# Designing a minibinder against an NlpC/P60 protein from Longimonas

The target was an NlpC/P60 domain-containing protein from Longimonas, and the sequence used may represent just one of its domains.

Target sequence: MLALVAGGCGSSAPTTQTPAPESSAPSSDLLERWKTEAARWEGVPHQWGGTTRRGIDCSAFVQTLYRDVVDVRLPRTTRAQVRTGARVHSRDLRPGDLVFFRLDKSRHVGVYLENGRFVHASSSQGVAVSNLHTSYWTERYWTARRIPSAQPSGVESASSSNTPRSASPRSGW

Starting binder, 80 residues: DLKDYLKYKITINFTGEPEKISVYIKDLGNGYYRILLSSLDNGPEQEVITDKKSVFDDLQKSNIAKDIAKKVSKVLKKVQ

This is the structural model for those sequences.
Amino acid sequence: MLALVAGGCGSSAPTTQTPAPESSAPSSDLLERWKTEAARWEGVPHQWGGTTRRGIDCSAFVQTLYRDVVDVRLPRTTRAQVRTGARVHSRDLRPGDLVFFRLDKSRHVGVYLENGRFVHASSSQGVAVSNLHTSYWTERYWTARRIPSAQPSGVESASSSNTPRSASPRSGW
Amino acid sequence: DLKDYLKYKITINFTGEPEKISVYIKDLGNGYYRILLSSLDNGPEQEVITDKKSVFDDLQKSNIAKDIAKKVSKVLKKVQ
Repeated sequence: MLALVAGGCGSSAPTTQTPAPESSAPSSDLLERWKTEAARWEGVPHQWGGTTRRGIDCSAFVQTLYRDVVDVRLPRTTRAQVRTGARVHSRDLRPGDLVFFRLDKSRHVGVYLENGRFVHASSSQGVAVSNLHTSYWTERYWTARRIPSAQPSGVESASSSNTPRSASPRSGW
Repeated sequence: DLKDYLKYKITINFTGEPEKISVYIKDLGNGYYRILLSSLDNGPEQEVITDKKSVFDDLQKSNIAKDIAKKVSKVLKKVQ
């Protein structure tokens, strides 16, 4: 009996409440993967049409990060990328979301990390982290997109912080 | 206003599939050319004024990727 368990409630009524805190671990693990891979590119100079560590442009960098971090193939151009996935309001940004900007004569894209920070191939700094909340980026902010196949599928059981990527969405996009 | 430009396409090798870039070349006389490259976003946004001897270096100084600079240089050299 034990239903009481109390514990029991825990055992026979598998109320697996305890591990809930670690349920955000998939997001945390994924954030660290974005940050780790972005760090490997930091400082790579910007080149129009570039696709390599000798020089890369904004949409190619995003494309490369997505392939390397989550094994997802994005289109090559910013214009095509802005139509991918689902629109996300800026207050709901999550790691991996694409953030888009309108510059004077061009569109620009980066990958959102956390706390307003995003990584992108800046024409002036190369691959760098910038913040959406600076006046420059706030004034040029356009929209954001979430790629469902790059997001974990709901809250994972807190049973493991190393949840396999099979928990990622198989939305069929 | 691209009527006076010769138009070429180059194919770049990128992960996944090949993509095409438009190259517009206008002869300015005296051995110089204006080259416009079509952005993958909207219309031409890269412009370089150069000659056949300097074209590769001038494209790289404009922060254009090496593979593109090589292919554009080959195109310009064939204009003559």

The target site comprised a loop from H46 to G50, helical Q63, a loop-to-helix stretch from P75 to R83, and K105 to R107. Initially, binder I21, L37, E45, Q46, I64 and I68 packed against target W48, while binder N63 and A65 formed backbone hydrogen bonds with it. Binder F14 and E19 lay against target R76.

Every structure and binding outcome here was predicted from a modeled interface, and none was measured. Each mutant was built on the running best and compared with it, and all substitutions were in the binder.

## Mutant 1: F14->Y and T15->E

Both positions lay in a binder loop. F14 packed against target T51, A60, Q63 and R76, while T15 only grazed target Q63 and R67.

Once these substitutions were introduced, the predicted interaction persisted essentially unaltered, so the starting design remained the running best. Y14 kept the ring's packing and added a hydrogen bond to target T64. E15 formed a salt bridge with target R67 and a backbone hydrogen bond to target R73. These polar contacts may have only repaid the cost of displacing water.

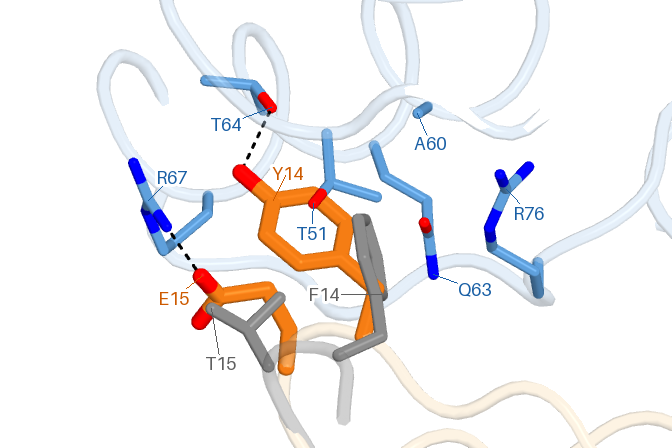
F14->Y and T15->E near target Q63, T64, R67 and R76, with old side chains gray, new ones orange and target residues blue. These views use one predicted model apiece and draw its polar contacts as dashes; a bond that most other predictions lack is treated as absent in the text.

## Mutant 2: T15->E and P44->K

Loop residue T15 brushed target Q63 and R67, and P44, in strand 4, had no steady target contact.

Predicted binding strength for this variant seemed higher than for the running best, which it replaced. The binder shifted: E15 hydrogen-bonded to target Q63 and packed on target R76, while K44 lightly touched target W48 and S123. Binder E17 gained a hydrogen bond to the backbone of target R76. Glutamate plausibly suited this arginine-bearing surface, and removing proline may have regularized the strand, but neither effect was isolated.

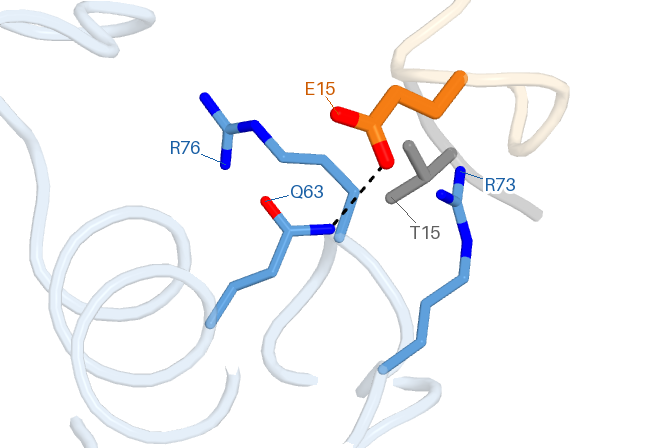
T15->E near target Q63, R73 and R76, with the old binder laid onto the new pose.

## Mutant 3: E19->Q, I21->L and L40->I

In strand 2, E19 packed on target T77 and formed a salt bridge with target R79, and I21 packed on target W48. Loop residue L40 made a backbone hydrogen bond with target R107.

The variant behaved in the model as a severely compromised binder and was discarded. It could not be placed reliably on the target, leaving no contacts to interpret. The changes looked conservative, yet they removed a paired charge and altered side-chain branching at two interface positions, any of which might have mattered.

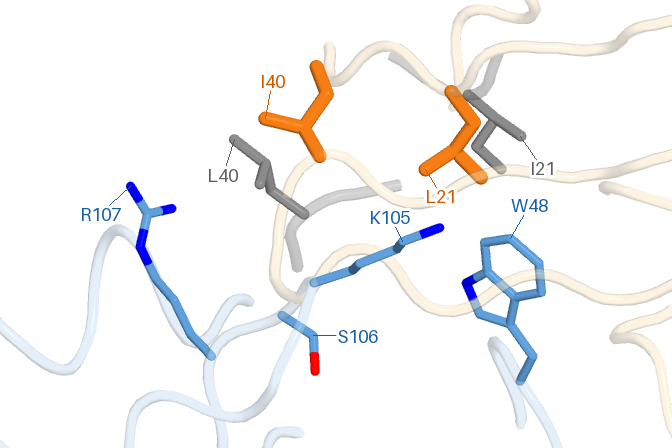
L40->I and I21->L with target W48 and K105 to R107, the variant laid onto the earlier pose.

## Mutant 4: G43->F and I64->S

G43, in strand 4, grazed target K105 and S106. Loop residue I64 grazed target Q47 and W48.

With this pair introduced, the predicted interaction weakened sharply, and mutant 2 stayed the running best. No dependable binding arrangement emerged. Position 43 may have needed glycine's small size or backbone freedom, while serine may have removed hydrophobic support from the loop beside target W48.

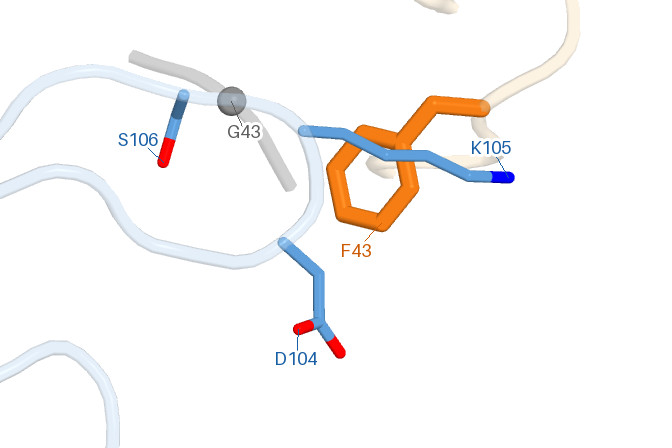
G43->F near target D104, K105 and S106, the variant laid onto the earlier pose.

## Mutant 5: E15->N, I21->K and I64->D

E15 hydrogen-bonded to target Q63 and packed on target R76. I21 lay against target W48, which I64 touched lightly along with target Q47.

Computed binding strength seemed far lower than for the running best, so the mutant was dropped. Its position on the target was unresolved. Charges had replaced hydrophobic side chains near the tryptophan, and asparagine lacked glutamate's reach and charge; either kind of change could have been costly.

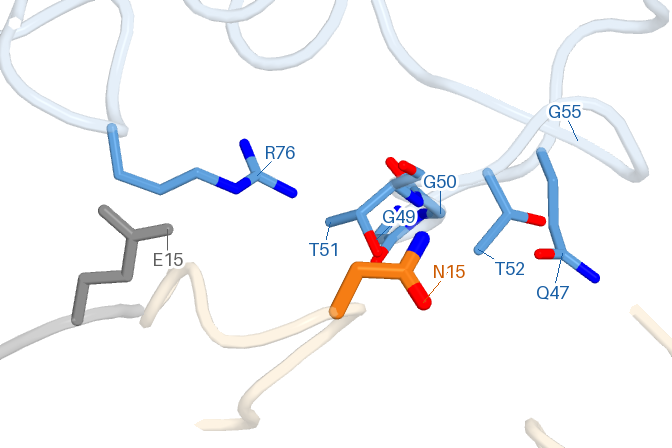
E15->N with target Q47, G49 to T52 and R76, the variant laid onto the earlier pose.

## Mutant 6: F14->Y and S38->Q

F14 now packed on target G49, R76 and T77, and S38, in strand 3, just reached target W48.

This variant was predicted to behave as an improved binder and became the running best. Y14 packed on target G49 and R76, and Q38 remained marginal. Elsewhere, binder E19 gained a hydrogen bond to target W48, and binder D41 engaged target T77 and R79, although E15 lost its contacts. The benefit may have been indirect, since neither new side chain added a contact. Tyrosine had also appeared in the neutral mutant 1, so it did not guarantee a gain.

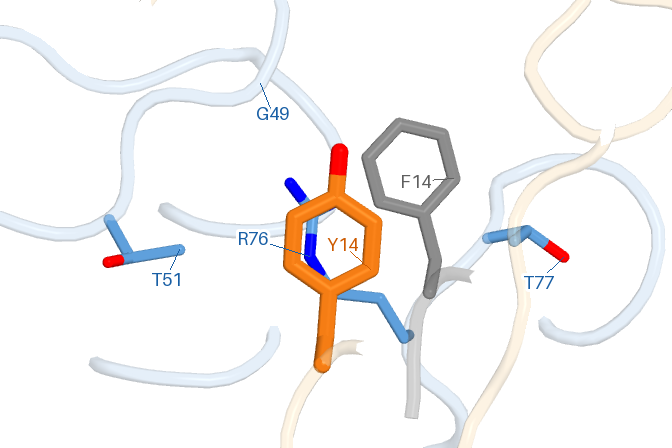
F14->Y near target G49, T51, R76 and T77.

## Mutant 7: Q38->H and A65->Y

Q38 skimmed target W48. Loop residue A65 made a backbone hydrogen bond with that tryptophan and packed on target Q47 and G49.

Once both were substituted, the modeled interaction weakened greatly, and the mutant was set aside. H38 remained peripheral. Y65 kept alanine's contacts and extended to target G50, while binder E45 gained a salt bridge with target K105 and binder D41 left target T77. These contacts did not explain so large a loss, though the ring may have fitted poorly against the target's glycine-rich loop.

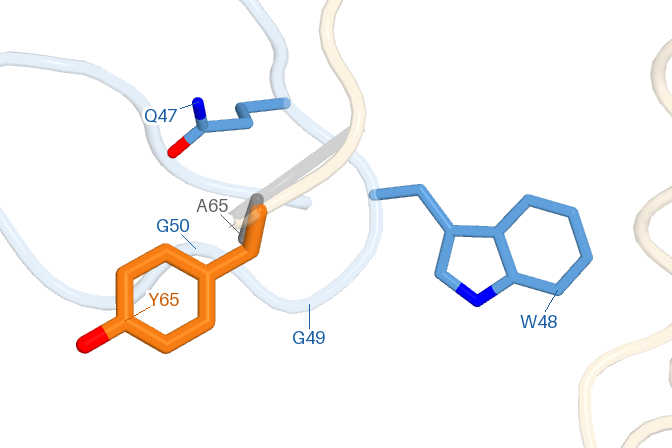
A65->Y beside target Q47, W48, G49 and G50.

## Mutant 8: Q38->H, S39->N and G43->Q

In strand 3, Q38 grazed target W48 and S39 packed against it. G43 formed a backbone hydrogen bond with target R107.

Expected binding strength was much lower than for the running best, which remained mutant 6. The model found no convincing placement. Larger residues at 39 and 43 might have crowded close approaches to the target, although H38, shared with mutant 7, was also a suspect.

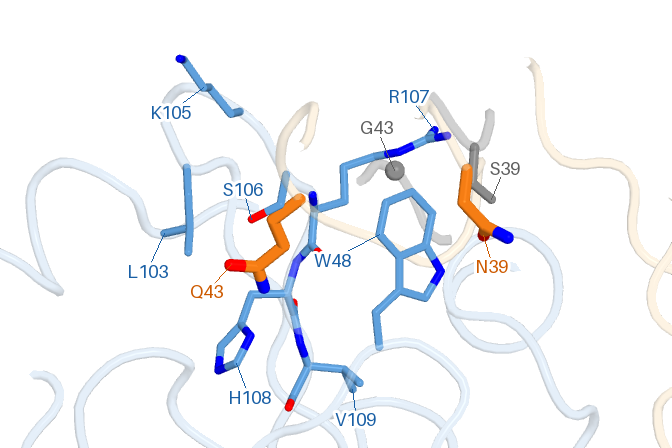
G43->Q and S39->N with target W48 and K105 to V109, the variant laid onto the earlier pose.

## Mutant 9: E17->D and L40->E

Loop residue E17 hydrogen-bonded to target Q63 and the backbone of target R76, and packed on target P75 and R76. L40 made a backbone hydrogen bond to target R107.

The variant behaved computationally as a binder about equivalent to the running best and was not kept. The shorter D17 lost target Q63 but hydrogen-bonded to target T77 and the backbone of target R76 and T77. E40 only grazed target R79, and binder N42 took over the backbone bond to target R107. The exchanges apparently balanced.

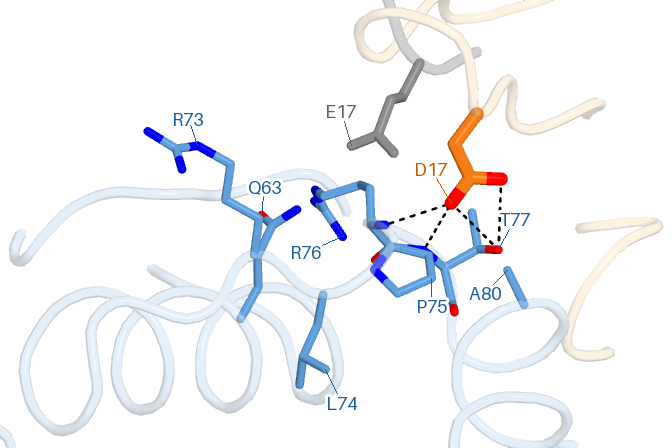
E17->D with target Q63, P75, R76 and T77.

## Mutant 10: Q46->K and N63->G

Binder Q46, in strand 4, packed on target W48, and binder N63, in a loop, made a backbone hydrogen bond with it.

After these substitutions, the predicted interaction strengthened, giving a new running best. K46 and G63 preserved those contacts. Binder E15 regained target Q63 and R76, and Y14 regained target T77, while E17 left target R76. Lysine's long chain can lie along an aromatic ring, and glycine may have eased the loop's geometry, but their contributions could not be separated.

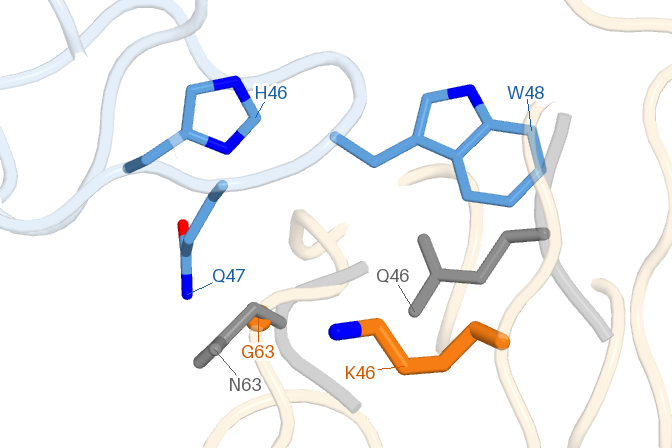
N63->G and Q46->K near target H46, Q47 and W48.

## Mutant 11: G43->E and A65->G

G43 lightly touched target K105. A65 formed its backbone hydrogen bond with target W48 and packed on target G49.

Modeled binding strength seemed lower than for the running best, so mutant 10 was retained. E43 merely brushed target K105, S106 and R107. G65 kept the hydrogen bond but lost the packing, suggesting that alanine's methyl group had filled useful space, though E43 may have shared the blame.

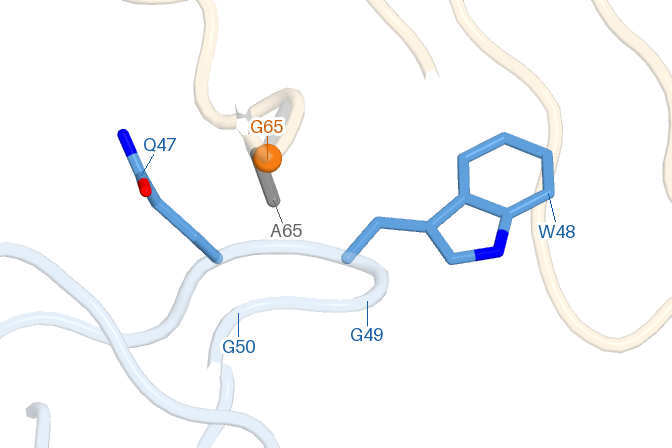
A65->G beside target Q47, W48, G49 and G50.

## Mutant 12: K44->L and A65->S

K44 by now packed on target W48, while A65 still contacted target W48 and G49.

This variant was predicted to be a badly compromised binder and was rejected. The binder shifted, L44 scarcely reached target W48, and binder E19 lost its hydrogen bond to that residue. S65 retained alanine's contacts. Branched leucine may have been a poor stand-in for lysine, or serine's hydroxyl may have been unwelcome in a snug space.

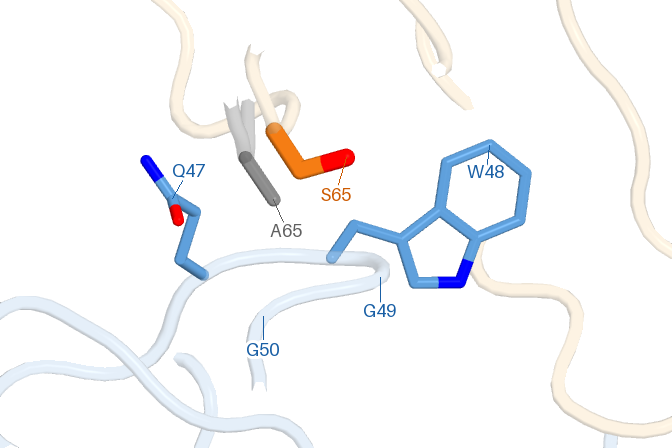
A65->S beside target Q47, W48, G49 and G50.

## Mutant 13: Y8->F, G16->D and L40->E

Y8 lay in strand 1, and G16 and L40 in loops. None had a steady target contact at this stage.

Once the three were introduced, the computed interaction strengthened, and this mutant became the running best. D16 packed on target R76 and hydrogen-bonded to its backbone and to target T77. F8 and E40 made no steady contact. Aspartate was the likeliest contributor, since its short acidic side chain suits exposed backbone amides and a threonine hydroxyl, but it was not tested alone.

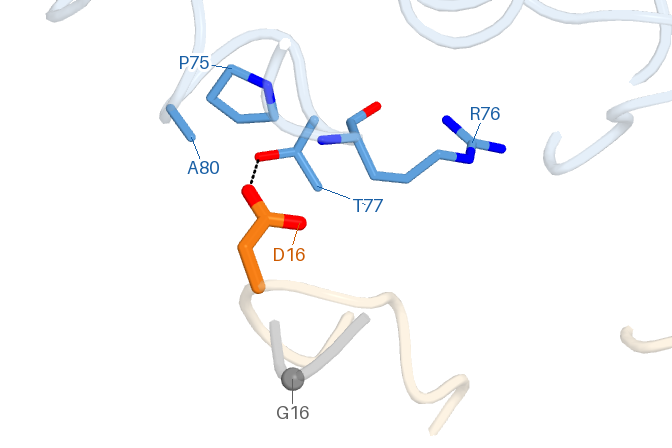
G16->D near target P75, R76, T77 and A80.

## Mutant 14: E15->D and E17->D

E15 hydrogen-bonded to target Q63 and packed on target R76. E17 packed on target T77 and R79.

Predicted binding strength seemed far lower than for the running best, and the pair was not adopted. D15 lost all steady contact, whereas D17 hydrogen-bonded to target T77 and formed a salt bridge with target R79. Because D17 had been tolerated in mutant 9, albeit in another background, lost reach at position 15 was the likelier cause.

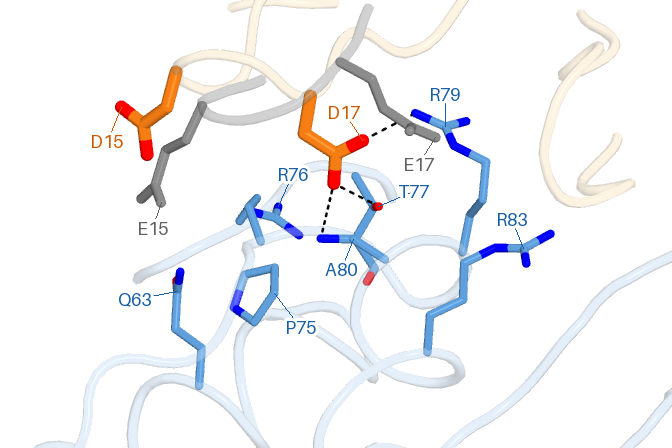
E17->D and E15->D with target Q63, R76, T77 and R79.

## Mutant 15: G43->E and A65->G

G43 now made a backbone hydrogen bond with target K105, and A65 still contacted target W48 and G49.

In this background, the variant behaved in the model as a strongly compromised binder, leaving the running best unchanged. E43 formed a salt bridge with target R107, and its backbone bond moved to target S106. G65 again lost target G49, and binder E15 stopped packing on target R76. The salt bridge apparently could not offset these disturbances.

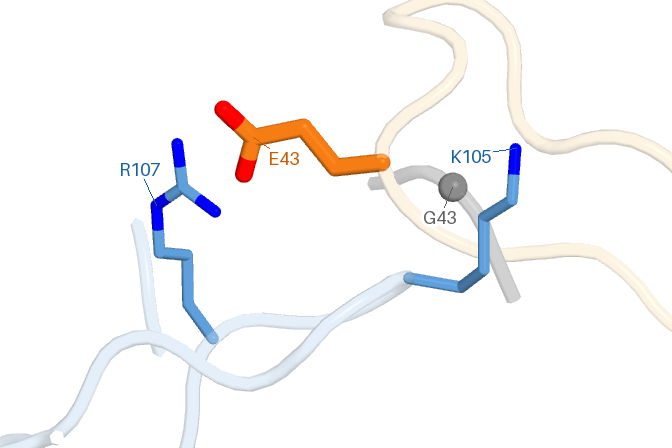
G43->E near target K105 and R107.

## The resulting design

Mutant 13 was the overall best, with a confidently modeled interface and far stronger predicted binding than the start. It carried Y8->F, F14->Y, T15->E, G16->D, S38->Q, L40->E, P44->K, Q46->K and N63->G.

Final binder sequence: DLKDYLKFKITINYEDEPEKISVYIKDLGNGYYRILLQSEDNGKEKEVITDKKSVFDDLQKSGIAKDIAKKVSKVLKKVQ

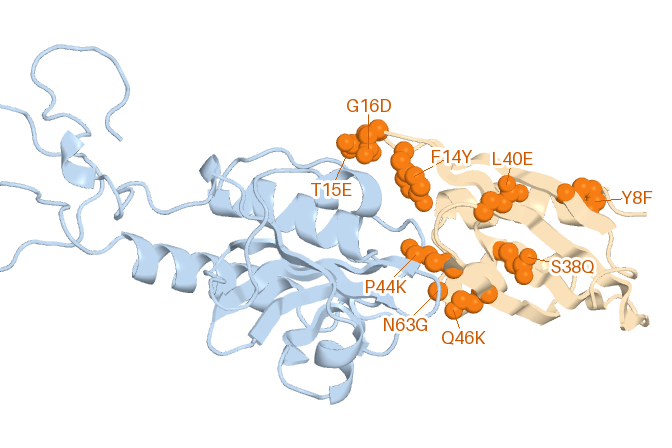
The final complex, with the target pale blue, the binder pale orange and side chains differing from the start as orange spheres.

## What the predictions favored

Target W48 was the center of the interface. The predictions favored surrounding it with hydrophobic binder residues I21, L37 and I68, small S39, the long chains of K44 and K46, and hydrogen-bonding E19. Binder G63 and A65 held it through backbone hydrogen bonds.

Against target Q63, R76, T77 and R79, they favored an aromatic residue at binder position 14 followed by an acidic loop: long glutamate at 15, short aspartate at 16 and an acid at 17. Beside target K105, the best design had binder G43 for a backbone bond and E45 for a salt bridge.

The predictions disfavored mutants that replaced binder G43 or A65, shortened E15, or put polar residues at binder positions 21 or 64. These changes always came with others, so each warning remained an inference. Extra salt bridges did not by themselves ensure better predicted binding.